# Single changes to a nanobody against a Photobacterium GAF domain-containing protein

The target is a GAF domain-containing protein from Photobacterium.

Target sequence: MHTEYSESENVIRRLNEIAQLYDKGFDAQMNALIQLGLERFNLDIGILAQVEGDTYTIRHCICPEHMPLMPGNQFEFGMTYCAVTCESNGVVAVEHVGNSDILGSHPAYRHFGLESYIAIPIHVGGVTWGTLNFSSPAPYPRAFKDIDTDTLQLMASWIETELVRRMQENER

Starting nanobody, numbered sequentially along the chain: QLQLVESGGGLVQAGGSMRLSCAASGSDGDYVMGWHRQAPGKQRELVAAIRDGMLIYDDSVKGRFTISRDNTKNTVYLQMNSLKVEDTAVYYCARRPSLFSPLVYWGQGTQVTVSS

All structures and binding effects described here are predicted by computation rather than measured in a laboratory.

## 1. M54F

The binder's M54, in CDR2, lies against target residues H111 and F112. When M54F is introduced, the predicted complex is tighter, and this mutant becomes the parent sequence.

F54 keeps those contacts and also reaches the target's F75 and M79, while binder R51 gains a hydrogen bond to target H111. The broad ring probably fills this largely hydrophobic patch better than methionine does.

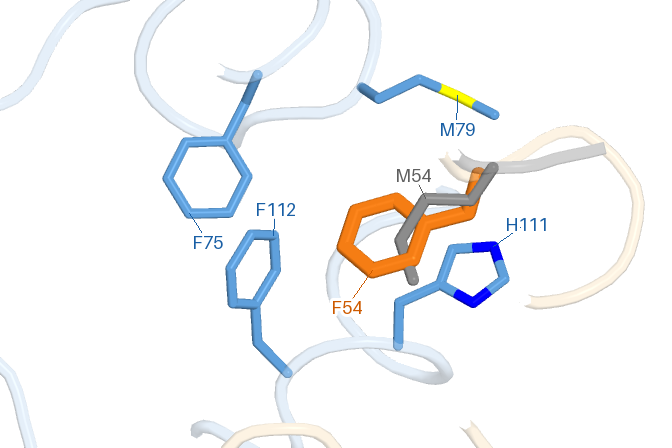
M54F beside target F75, M79, H111 and F112, with the old side chain in gray, the new one in orange and target residues in blue. Here and below, any dashes link polar atoms that lie close in one sampled model; the text counts only contacts that most of the models share.

## 2. R51E

R51, in the binder's CDR2, rests against target R110 and H111, hydrogen-bonding to H111 and the backbone of R110. Compared with the parent sequence, R51E gives far weaker predicted binding and is dropped.

The mutant cannot be placed reliably on the target. Although glutamate removes a close pairing of positive charges, arginine's reach and hydrogen bond donors seem to matter more.

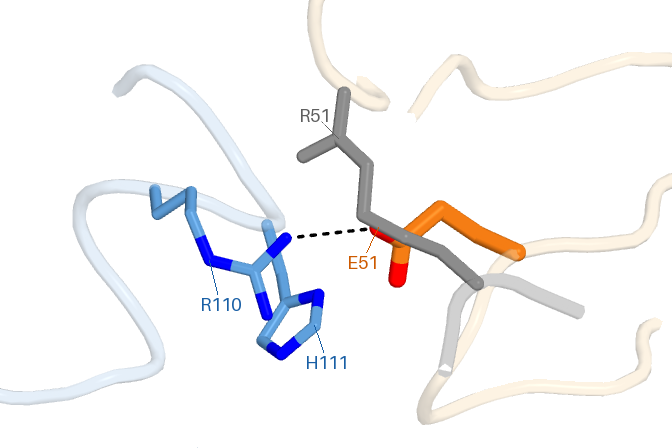
R51E with target R110 and H111.

## 3. G53D

The binder's G53, also in CDR2, only grazes target M79. After G53D, predicted binding is greatly improved, and the change joins the parent sequence.

D53 makes only marginal contact with target E76 and M79, which does not explain the gain. An effect on the loop's shape is one possibility.

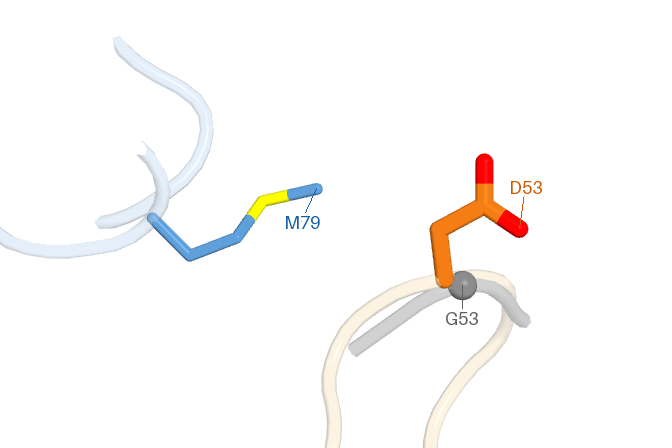
G53D near target M79.

## 4. V32L

In CDR1, the binder's V32 just brushes target H111. The V32L mutant is expected to bind more tightly than the parent sequence, so it is carried forward.

L32 has no lasting contact with the target, and a backbone hydrogen bond between binder F100 and target H66 disappears. Neither accounts for the improvement, which may arise within the nanobody.

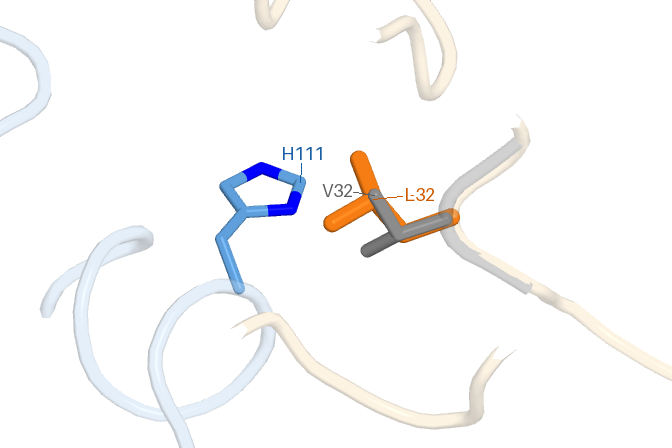
V32L near target H111.

## 5. D30E

The binder's D30, in CDR1, forms a salt bridge with target R110. The D30E mutant's computed affinity stays about level with that of the parent sequence, which keeps D30.

E30 has the same charge but hardly meets the target's R110. This salt bridge may contribute little, perhaps because binder D52 pairs with the same arginine.

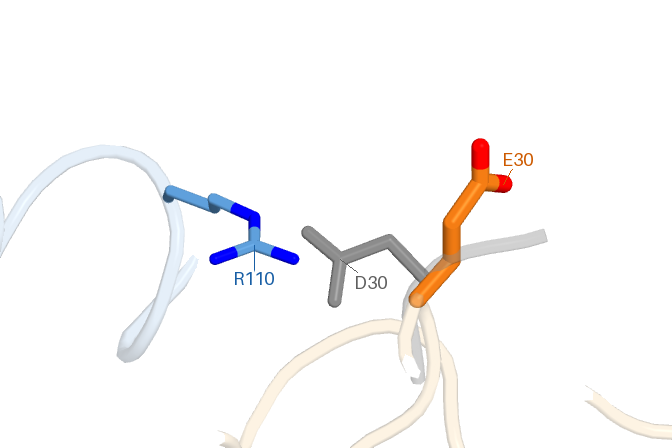
D30E with target R110.

## 6. F54I

The binder's F54 nestles among target F75, M79, H111 and F112. In the prediction, F54I makes the nanobody far less sticky toward the target, and the change is discarded.

No dependable bound arrangement emerges. Isoleucine is hydrophobic too, but it is smaller and branches next to the backbone, so it probably cannot cover the surface that the ring does.

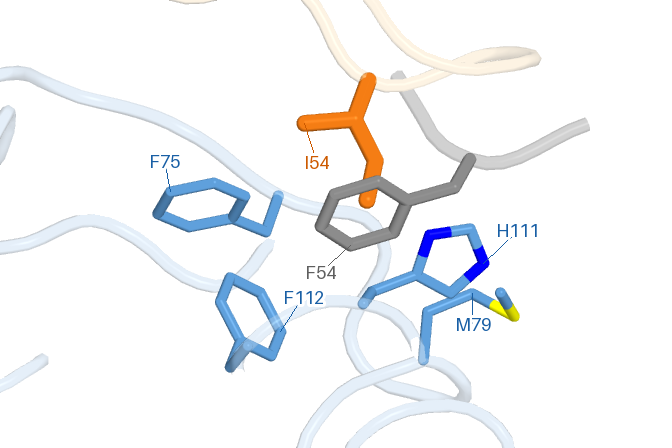
F54I with target F75, M79, H111 and F112.

## 7. L99F

L99, in the binder's CDR3, touches target P68, F75 and F112 and shares a backbone hydrogen bond with target H111. With L99F, the modelled complex is about as tight as before, so leucine stays.

F99 preserves these interactions and adds contact with target L69. Leucine may already bury most of the useful surface.

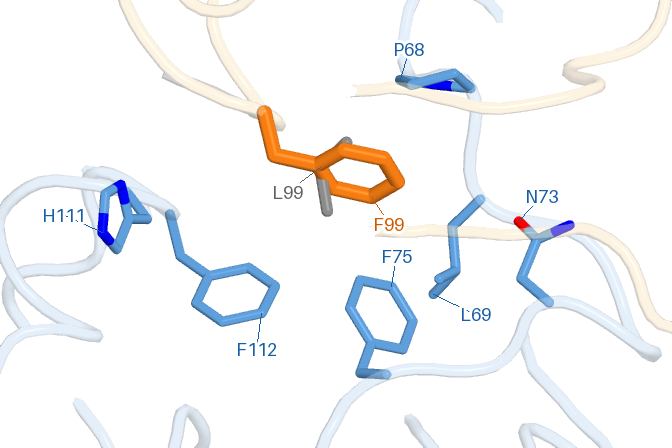
L99F among target P68, L69, F75, H111 and F112.

## 8. R96I

The binder's R96, in CDR3, leans on target P68. Against the parent sequence, R96I is predicted to bind far more weakly and is set aside.

I96 makes no persistent target contact, and binder L99 also loses its hold on target P68. A short, branched side chain probably cannot span the gap and may disturb the loop.

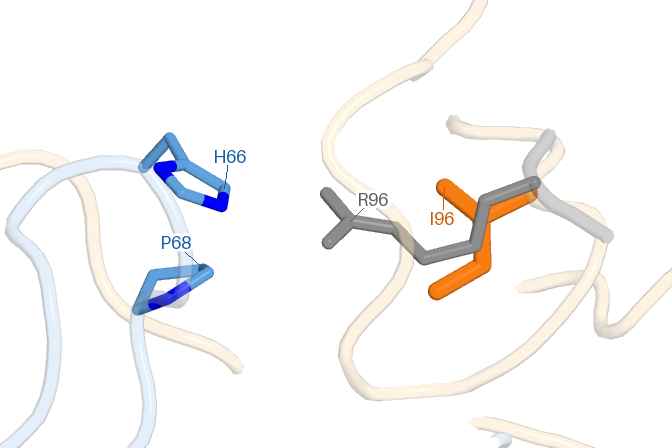
R96I near target H66 and P68.

## 9. R96Q

R96Q replaces the same binder arginine, which touches target P68, with a neutral, polar residue. Predicted binding after this change is reduced, and the parent sequence retains R96.

Q96 also fails to keep contact with the target, and the hydrogen bond from binder R51 to target H111 is lost. Glutamine costs less than isoleucine, but both results suggest that arginine's length, and possibly its charge, is useful.

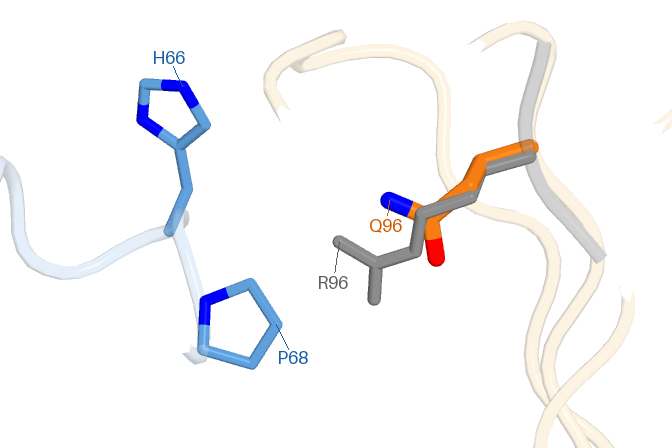
R96Q near target H66 and P68.

## 10. L55T

L55, in the binder's CDR2, has only glancing contact with target Q74, F75 and E76. The L55T mutant is expected to bind less tightly than the parent sequence and is not kept.

T55 skims the same residues, leaving the loss unexplained. Leucine might help support the shape of CDR2.

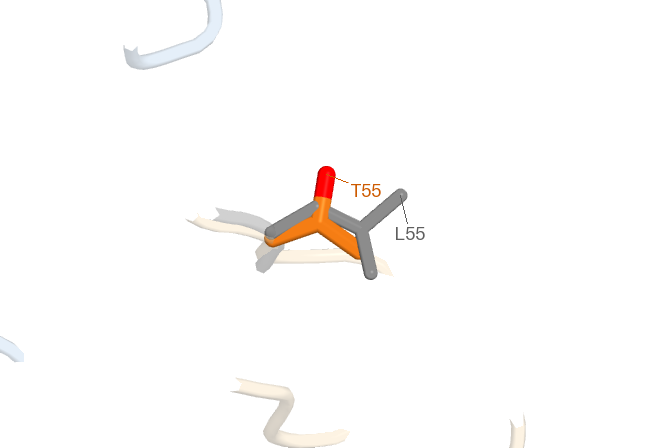
L55T, with no target residue close enough to be drawn.

## 11. D58L

The binder's D58, in CDR2, hydrogen-bonds to target N73. The D58L mutant's predicted affinity roughly matches that of the parent sequence, which remains as it is.

L58 trades that bond for packing against target G72. Binder L46 and I56 now touch target N73, with L46 adding a backbone hydrogen bond, so the gains may offset the loss.

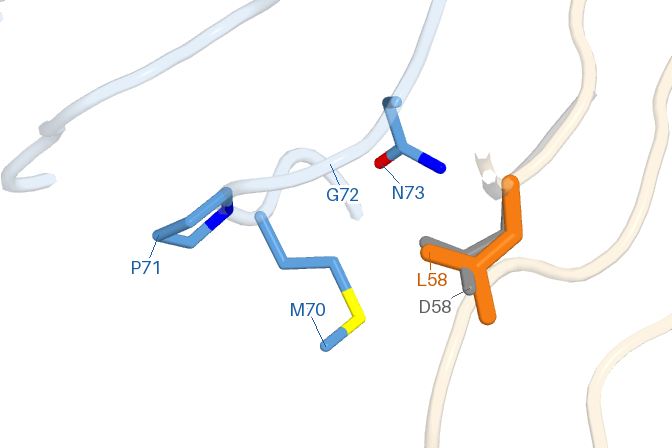
D58L beside target M70, P71, G72 and N73.

## 12. Y57F

In CDR2, the backbone of binder Y57 hydrogen-bonds to that of target Q74. Y57F leaves the modelled nanobody about as sticky as before and is not adopted.

F57 makes the same bond. Removing the side chain's hydroxyl probably matters little because the interaction runs through the main chain.

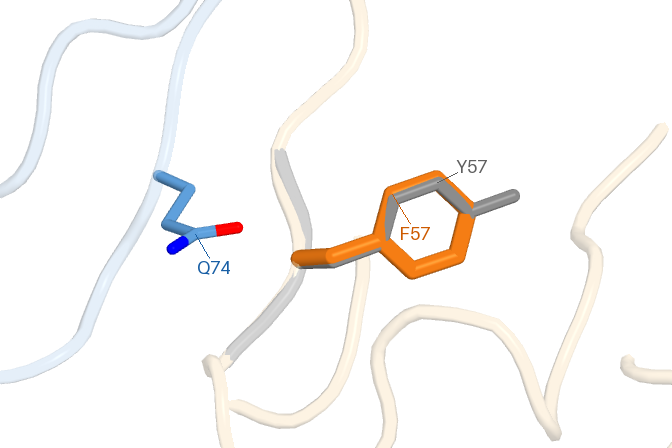
Y57F with target Q74.

## 13. F54L

F54L removes the binder's ring from among target F75, M79, H111 and F112. When this change is introduced, the predicted complex is weaker, so F54 stays.

L54 loses target F75 while keeping the other contacts, and binder R51 no longer hydrogen-bonds to target H111. Leucine's shape appears better tolerated than isoleucine's, but bridging the whole patch seems to take a ring.

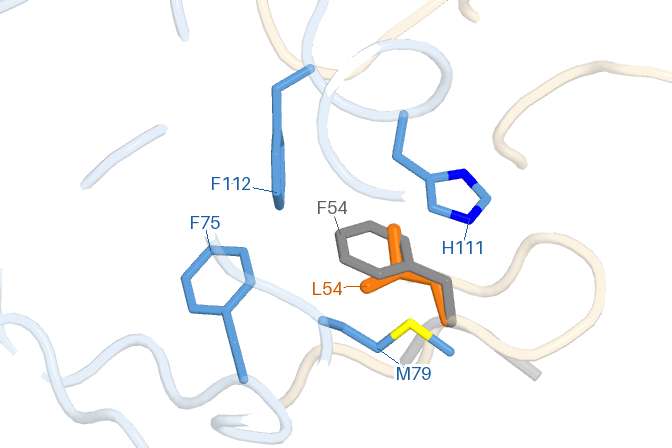
F54L with target F75, M79, H111 and F112.

## 14. P102Q

P102, in the binder's CDR3, sits against target H66. P102Q and the parent sequence are about equivalent in predicted binding, and proline is retained.

Q102 keeps the contact and adds a hydrogen bond to that histidine. The cost of shedding water and ordering a flexible side chain may cancel the benefit.

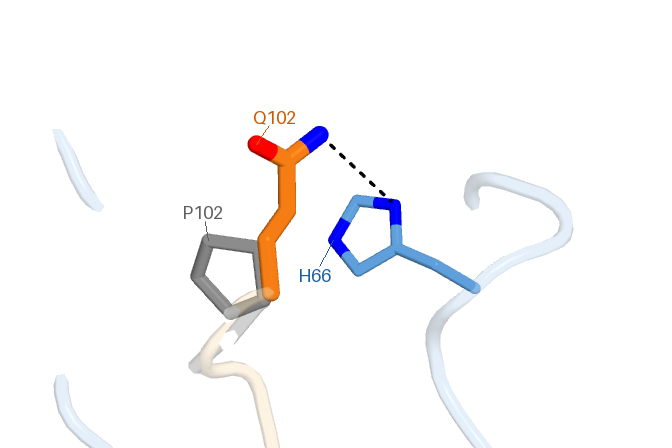
P102Q with target H66.

## 15. F100L

The binder's F100, in CDR3, contacts target I45, M67, L69, F112 and L114, and its backbone hydrogen-bonds to that of F112. After F100L, computed binding is essentially unchanged, and the parent sequence stands.

L100 gives up packing against target I45 and F112 but keeps the rest, including the backbone bond. A smaller hydrophobic residue apparently suffices here.

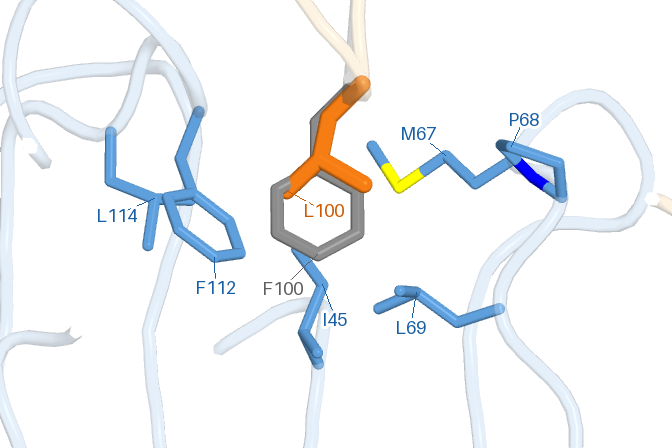
F100L among target I45, M67, L69, F112 and L114.

## 16. F54R

F54R puts a positive charge where the binder's ring meets target F75, M79, H111 and F112. This mutant is expected to bind far less tightly than the parent sequence and is rejected.

Its position on the target is too uncertain to assign contacts. Burying a charge in mostly nonpolar surroundings is the likely difficulty.

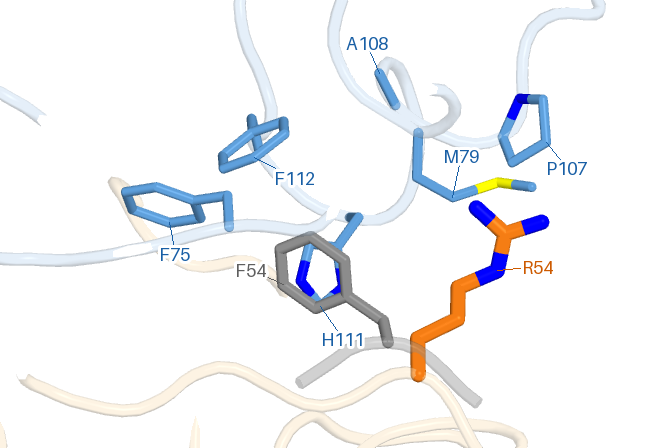
F54R with target F75, M79, P107, A108, H111 and F112.

## The resulting design and what the target favors

The best design in the series carries V32L, G53D and M54F. It is predicted to bind far better than the starting nanobody, with a confidently modelled interface.

Final sequence: QLQLVESGGGLVQAGGSMRLSCAASGSDGDYLMGWHRQAPGKQRELVAAIRDDFLIYDDSVKGRFTISRDNTKNTVYLQMNSLKVEDTAVYYCARRPSLFSPLVYWGQGTQVTVSS

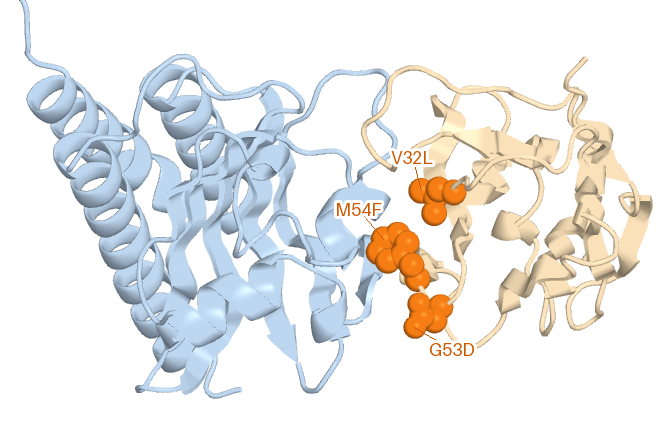
The whole final complex, with the target in pale blue, the binder in pale orange and the side chains from V32L, G53D and M54F as orange spheres.

The predictions favor an aromatic ring at binder position 54, spanning target F75, M79, H111 and F112. They also favor arginine at binder position 51, hydrogen-bonding to target R110 and H111, and at binder position 96, reaching target P68. The binder's D53, L32 and L55 outperform the alternatives tried, although their contacts do not show why.

Binder positions 99 and 100 cover hydrophobic surface and accept either leucine or phenylalanine, while the changes tried at 30, 57, 58 and 102 make little difference. To preserve predicted affinity, avoid aliphatic or positively charged replacements for the binder's F54, charge reversal at R51, shorter neutral residues at R96 and threonine at position 55.